# Minibinder mutations against a Pseudoalteromonas sialate O-acetylesterase

Target, sialate O-acetylesterase from Pseudoalteromonas: MLKKLALCGLLAISTQSKADDYLLYFMGGQSNMEGFGFNKDLPAQYKKPVENTLLFFGNPVADDALNGGKGVWTNLMPGFGTGARSTEHSIILSERFGPELSFGKRLSELTDKKIAIIKYARGGSSIALGASGFGTWGQNYADNTKINQWDNFQNTVRAALANNDIDGDGEADTLVPAGIIWMQGEADAYHEQASKVYLANLTSLMNDMKMAFGDKELPIILGRIEDSGKTPETRMMPHIESVW

Starting minibinder: MVIIRLGNVTIIVPFPSSDEDVEREYLFVANLTLPSGETYLSDIKLIIRRKDGEVEVEVEIEATPR

Backbone model:
């Protein structure tokens, strides 16, 4: 006579395991987005990694160069400005920082939600094809054998979103698209024809960027180009009003 | 959509695509530069809602001294 002991279920208030939700931002553009701030000049509160805030730094390269957009998720910290480099396994920090640092740190103070930032920027780059020798974002550039900044952007996003555990805690993470920050236009503003078509090119680029995140309703913040007037060269951007 | 221009910053806000009542909130931070050339690190909150068939966009901006 074998009687199975039926365990009566205890009333259990179970804590359900939740995947981490991250507010996902993209930050992209040219030199001002790369960032030229010096880490050594930062106040002490900025010098440590930002809690609950991750950055995927897409490796910036010229058009037709290899290894564009490779990166890994790591904590937001000083060193992701100009001169930083990434592989699919590592990050080489520079002595510089960009707008991502204050952006992520301030956001982490405004919300209890975790923050994930994908950054890809290429100094001197234009949207219009042929306007810059430092890189171009125009989506009609590449065939299967050629690659530009739009392709490097797509590679950055693809690599960043392929990781289901961006903080390495063994739990799957959910990345919720929260916005696009774009700081670019100076390279196009140096060229009359590029300036005339900039609004159309920017509109097309931003629409395709939103779709790379699967959210056509995603808000966009654009940094307006300013002529600081600090040198005669900055006053010689005669098409700046046409850019935006 | 709505285009909002605040000095050196432009905000592009697409309208909600459904007829359902909905509210979305988005947080941003930007350096706003006044015409005087002064720059403030500013907190930006976008509230986008459809309510009773109307689309409303609310922008809250707080320039916090540092």
């Amino acid at each position: 006579m074998l009687k199975k002991l039926a365990l009566c279920g205890l009333l259990a208030i179970s804590t359900q395991s939740k995947a981490d939700d991250y507010l996902l931002y993209f930050m992209g553009g040219q030199s001002n987005m790369e960032g030229f701030g010096f880490n050594k000049d930062l106040p002490a509160q900025y010098k440590k990694p930002v809690e609950n805030t991750l950055l995927f730094f897409g490796n910036p390269v010229a058009d037709d160069a290899l290894n564009g957009g490779k990166g890994v998720w790591t904590n937001l910290m000083p060193g992701f400005g100009t001169g930083a480099r990434s592989t699919e396994h590592s990050i080489i920090l520079s002595e510089r920082f960009g707008p991502e640092l204050s952006f992520g740190k301030r956001l982490s103070e405004l919300t209890d939600k975790k923050i994930a930032i994908i950054k890809y920027a290429r100094g001197g780059s234009s949207i219009a094809l042929g306007a810059s020798g430092f890189g171009t974002w125009g989506q009609n550039y590449a065939d299967n054998t050629k690659i530009n900044q739009w392709d490097n952007f797509q590679n950055t996003v693809r690599a960043a979103l392929a990781n289901n555990d961006i903080d390495g805690d063994g739990e799957a993470d959910t990345l919720v698209p929260a916005g696009i920050i774009w700081m670019q236009g100076e390279a196009d503003a140096y060229h009359e024809q590029a300036s005339k078509v900039y609004l159309a090119n920017l509109t097309s680029l931003m629409n395709d960027m939103k779709m790379a995140f699967g959210d056509k309703e995603l808000p966009i913040i654009l940094g307006r180009i300013e002529d600081s007037g600090k040198t005669p060269e900055t006053r010689m951007m005669p098409h700046i009003e046409s850019v935006w | 959509m709505v285009i909002i221009r605040l000095g050196n910053v432009t905000i592009i806000v697409p309208f909600p695509s459904s007829d359902e009542d909905v509210e979305r909130e988005y947080l941003f931070v930007a350096n706003l530069t006044l015409p005087s050339g002064e720059t403030y690190l500013s907190d930006i909150k976008l509230i986008i809602r459809r309510k009773d068939g109307e689309v409303e966009v609310e922008v809250e901006i707080e320039a916090t001294p540092r």

All structures and effects on binding described here are predictions from a model, not laboratory measurements.

## Round 1: N8D and F28N

Binder N8, in a loop, forms a backbone hydrogen bond with target R224, while strand residue F28 rests against target Y25, G179, I181, P219 and I221. The pair is strongly disfavored by the calculation, and the starting design remains the current lead. The variant has no reliable placement on the target. A polar asparagine probably suits the hydrophobic patch poorly, but N8D may also contribute.

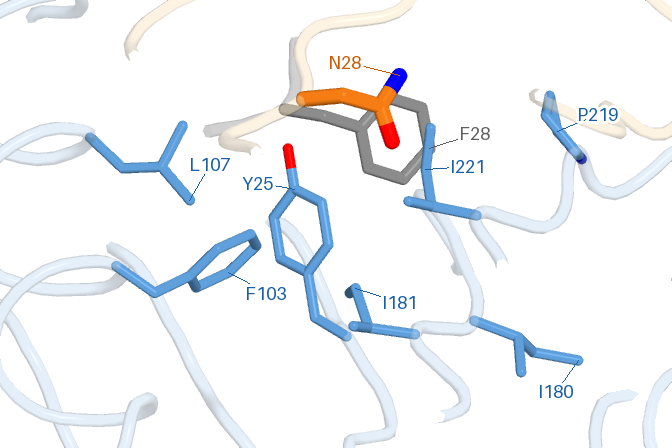
F28N overlaid on the earlier pose near target Y25, I181, P219 and I221, with the old side chain gray, the new one orange and target residues blue. Dashes in these pictures mark polar contacts in a single prediction; some don't hold up in repeat predictions, and the text doesn't count them.

## Round 2: V9D

V9, on the binder's second strand, grazes target I221 and L222. Aspartate here is far inferior by the score and is dropped. The model cannot dock the variant with confidence. A charge beside nonpolar residues is likely costly, and aspartate may also unsettle a strand that pairs with the target's backbone.

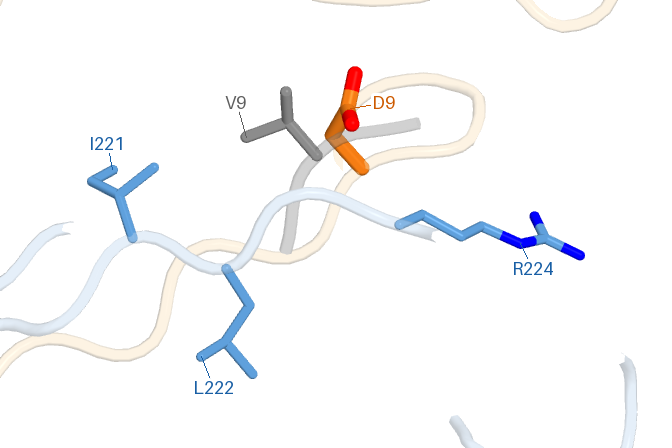
V9D overlaid on the earlier pose, with target I221, L222 and R224.

## Round 3: F15Y

Binder loop residue F15 makes only glancing contact with target E217. The mutation is computed to be highly favorable, and the variant becomes the current lead. Y15 still only brushes E217, but the binder shifts and its L41 now meets target R106. The repositioning may matter, though the local contacts do not explain so large a gain.

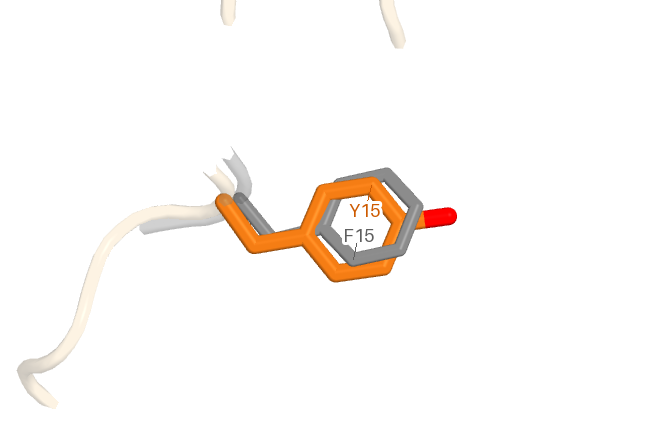
F15Y, with no target residue near enough to draw.

## Round 4: V29R

V29, on the binder's third strand, sits against F103, R106 and L107 of a target helix. The calculation heavily disfavors arginine, so valine stays. No dependable pose emerges. The long, positive side chain plausibly crowds the helix and is repelled by target R106.

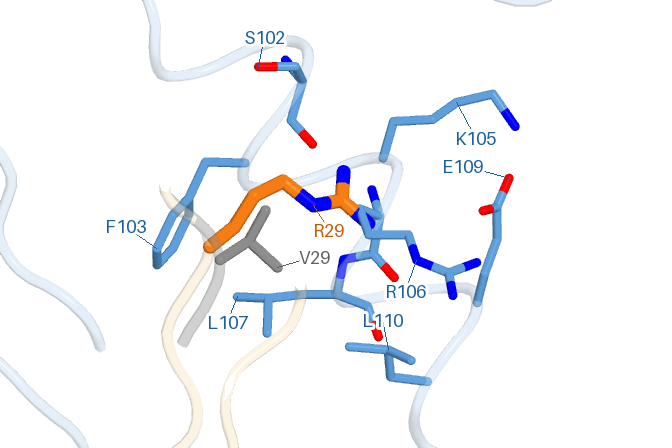
V29R overlaid on the earlier pose, with target F103, R106 and L107.

## Round 5: I3Q

I3 lies on the binder's first strand and has no lasting contact with the target. The score is essentially unchanged, and the mutation is not kept. Q3 is no more engaged, which may explain the tolerance. Elsewhere, binder I12 and P14 gain contact with target I220 and P219, respectively, while binder R5 approaches the like-charged target R224.

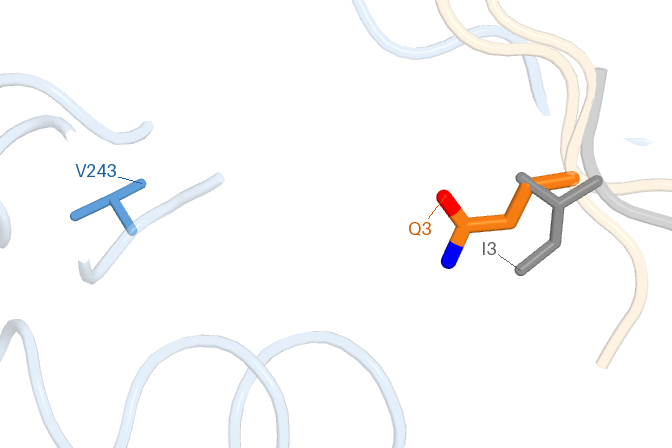
I3Q, with target V243.

## Round 6: V9W and Y26F

In the current lead, binder V9 lightly contacts target I221, L222 and W244, and Y26, on the third strand, lies against target A178 and P219. The calculation is indifferent to the pair, and neither is carried forward.

W9 reaches target I181, M183, I221, L222 and G223, and F26 keeps the tyrosine's partners. Binder R24 gains a salt bridge to target D215, while binder V29 loses target F103. Position 9 appears to accept nonpolar bulk more readily than charge, although the added contact brings no net gain in this pairing.

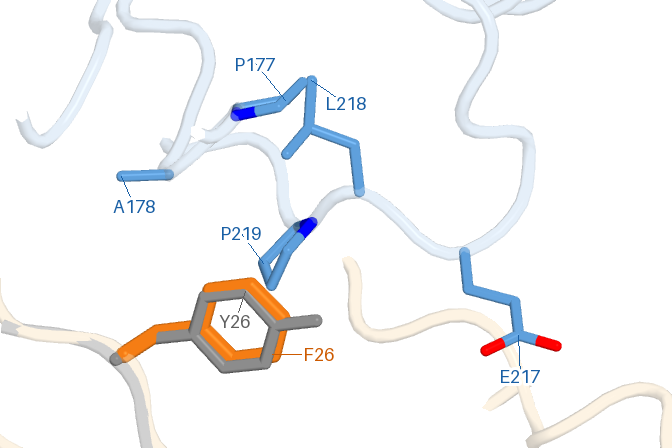
Y26F, with target A178, P219 and their neighbors.

## Round 7: R5K

R5, on the binder's first strand, just reaches target W244. Lysine is computed to be neutral, leaving the current lead in place. K5 keeps the charge but has no persistent target contact, suggesting that the touch on W244 matters little.

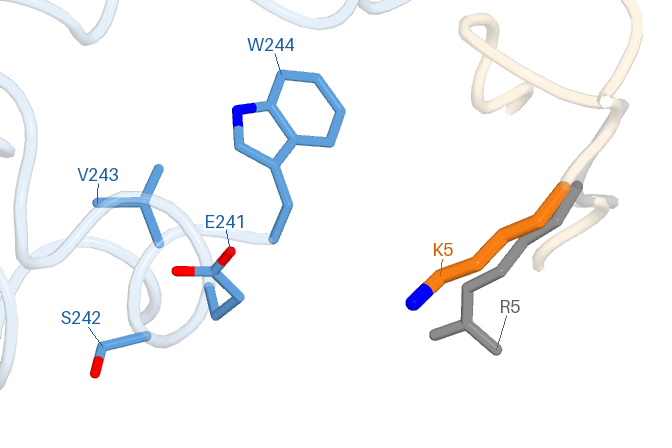
R5K, with target E241, S242, V243 and W244.

## Round 8: S42I

S42, on the binder's fourth strand, has no regular partner on the target. The variant is superior by the score and takes over as the current lead. I42 has no such partner either, so contacts do not account for the gain. Isoleucine favors strand conformations and might steady the segment holding binder L41 and D43, which both meet target R106.

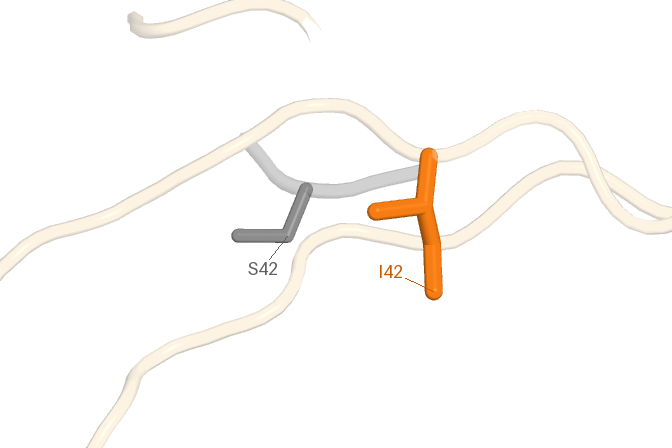
S42I, with no target residue within drawing range.

## Round 9: V29T and E58K

Binder V29 contacts target F103, R106 and L107, whereas E58, on the fifth strand, does not engage the target. Together the mutations score about level with the current lead and are set aside. T29 keeps valine's partners, probably because it has a similar branched shape, and K58 remains uninvolved. The pose shifts, and binder F28 gains contact with target F103.

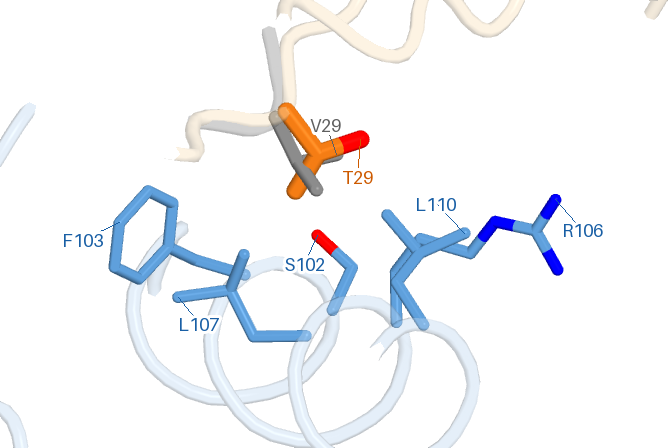
V29T, with target F103, R106, L107 and neighboring helix residues.

## Round 10: V29T

This time threonine alone replaces binder V29 against target F103, R106 and L107. The calculation shows no real preference, and valine is retained. T29 holds F103 and R106 but loses L107. A hydroxyl seems acceptable when the size stays similar, and comparison with round 9 suggests that E58K has little effect.

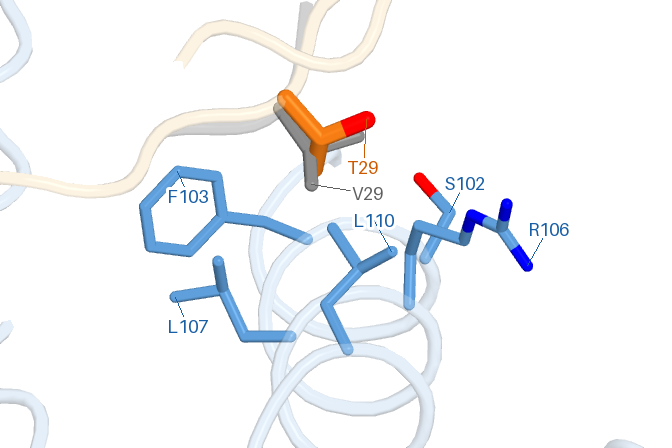
V29T alone, with target S102, F103, R106, L107 and L110.

## Round 11: D43P and E60Q

D43, on the binder's fourth strand, forms a salt bridge with target R106 and also leans on L110. Binder E60, on the fifth strand, makes no consistent contact. The combination is computed to be unfavorable and is discarded.

P43 retains only L110, and Q60 stays out of contact. Binder L41 gains target S102, while binder V29 loses target F103. The missing salt bridge and proline's poor fit in a strand are likely causes, though neither mutation is tested alone.

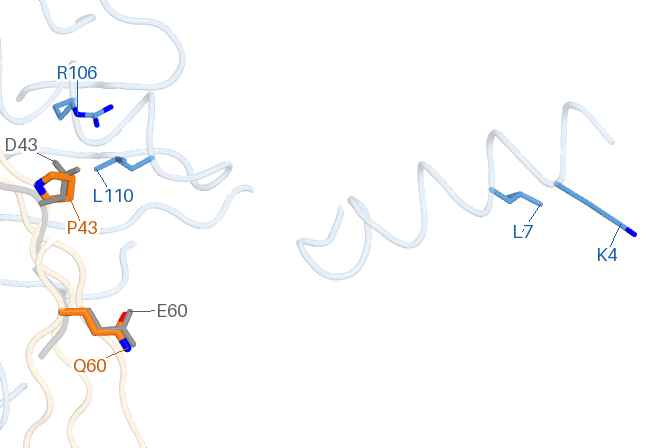
D43P and E60Q, with target K4, L7, R106 and L110.

## Round 12: V29L

Leucine replaces binder V29 at its seat against target F103, R106 and L107. The variant is markedly inferior by the score, and the current lead stands. L29 misses L107, and binder L41 loses target R106. Threonine also loses L107 in round 10 without penalty, so that alone is an unlikely explanation. More plausibly, the site needs a short side chain branched at the beta carbon, as in valine and threonine but not leucine or arginine.

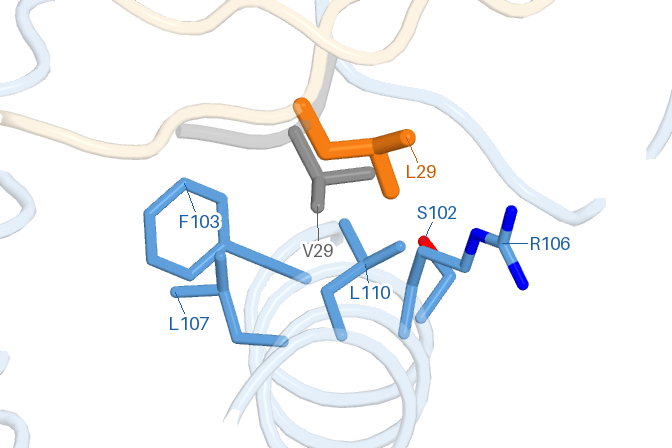
V29L, with target F103, R106, L107 and L110.

## Round 13: L27I

L27, on the binder's third strand, hydrogen-bonds through its backbone to target Y25 and nestles against L107 and T111. The swap is neither favored nor disfavored by the calculation and is not adopted. I27 preserves these interactions and adds target L23. Either aliphatic shape apparently fits, and the backbone bond needs no particular one.

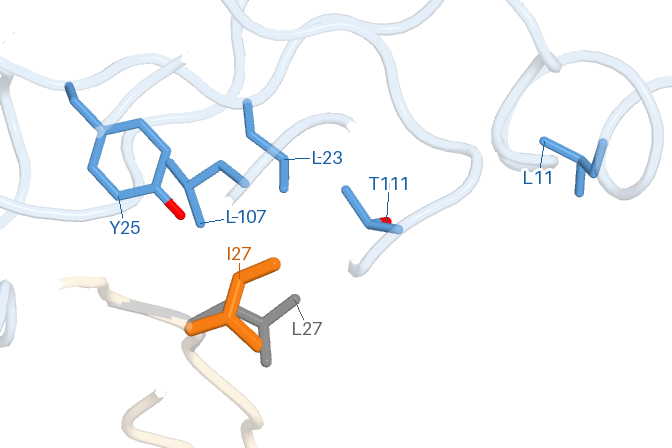
L27I, with target L23, Y25, L107 and T111.

## Round 14: E23R

E23, also on the binder's third strand, has no stable contact with the target. Reversing its charge leaves the score much the same, so glutamate stays. R23 finds no partner either, which probably explains why the charge matters little.

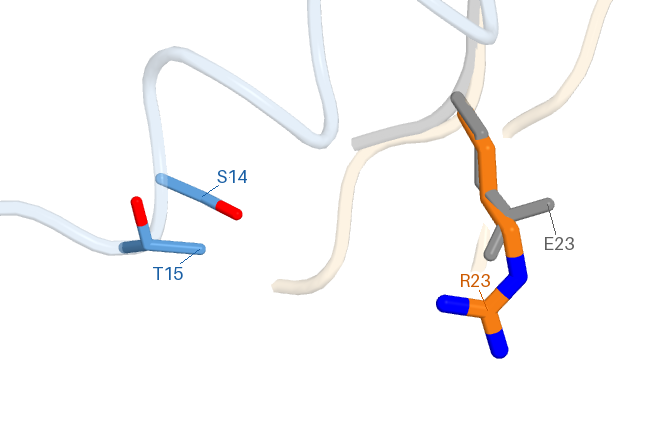
E23R, with target S14 and T15.

## Round 15: L46W and V59L

L46, on the binder's fourth strand, rests on target P219, while V59, on the fifth, has no sustained target contact. The calculation strongly disfavors the pair, and both are dropped.

Neither new residue engages the target, and the pose shifts. Binder P14 loses target L218, binder Y26 loses target A178, and binder F28 loses target I181. Tryptophan may be too bulky beside P219, though V59L could also disturb the binder's fold.

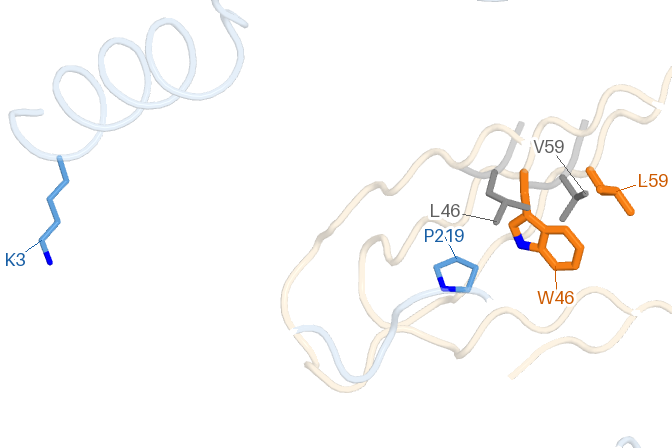
L46W and V59L, with target K3 and P219.

## Round 16: S17Q and F28L

Binder loop residue S17 hydrogen-bonds to target E217 through both backbone and side chain. Binder F28 covers target Y25, G179, I181, P219 and I221. This pair is favored by the calculation and enters the current lead.

Q17 keeps the backbone bond and lies along target K216 and E217. L28 retains Y25, P219 and I221 but gives up G179 and I181. Binder I12 and P14 gain target I220 and P219, respectively, and binder R24 hydrogen-bonds to the backbone of target P177. Binder I11 loses target I221, and binder Y26 loses target A178. A smaller hydrophobe may let the binder settle closer, or glutamine may fit the target loop better, but their contributions cannot be separated.

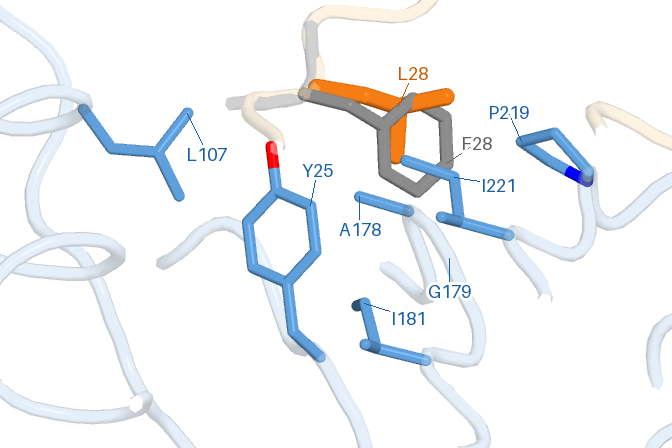
F28L, with target Y25, G179, I181, P219 and I221.

## The resulting design

The best design overall carries F15Y, S17Q, F28L and S42I. It is far superior to the start by the score, and its interface is predicted with confidence.

Final minibinder: MVIIRLGNVTIIVPYPQSDEDVEREYLLVANLTLPSGETYLIDIKLIIRRKDGEVEVEVEIEATPR

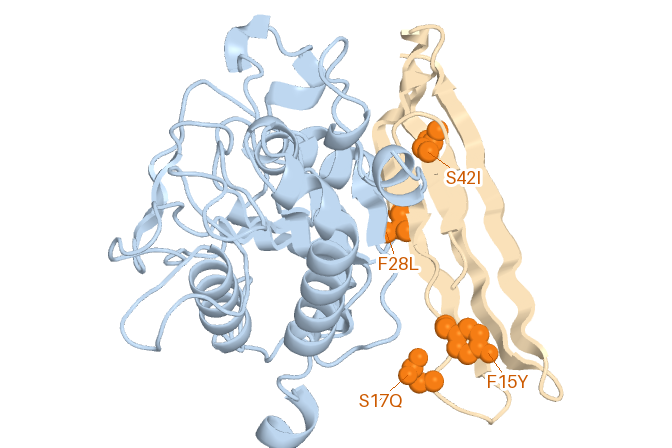
The final complex, with the target pale blue, the binder pale orange and side chains that differ from the start as orange spheres.

## What the predictions favor against this target

The modelled interface rests on backbone pairing: binder N8, T10 and I12 bond to target R224, L222 and I220, and binder L27 bonds to target Y25. Around this, the predictions favor nonpolar side chains, with leucine or isoleucine at binder position 27, leucine or phenylalanine at 28, and leucine at 46 against target P219. Position 29 does best with compact valine or threonine against the target helix.

The favored designs also keep complementary charges, with binder D43 facing target R106 and, in the final design, binder R24 facing target D215 and E217. Binder Q17, favored together with L28, lines the same target loop. Tyrosine at 15 and isoleucine at 42 are computed to help despite little or no direct contact.

The predictions argue against aspartate at binder position 9 and arginine or leucine at 29. Asparagine at 28, proline at 43 and tryptophan at 46 also look risky, although each is seen only alongside another mutation.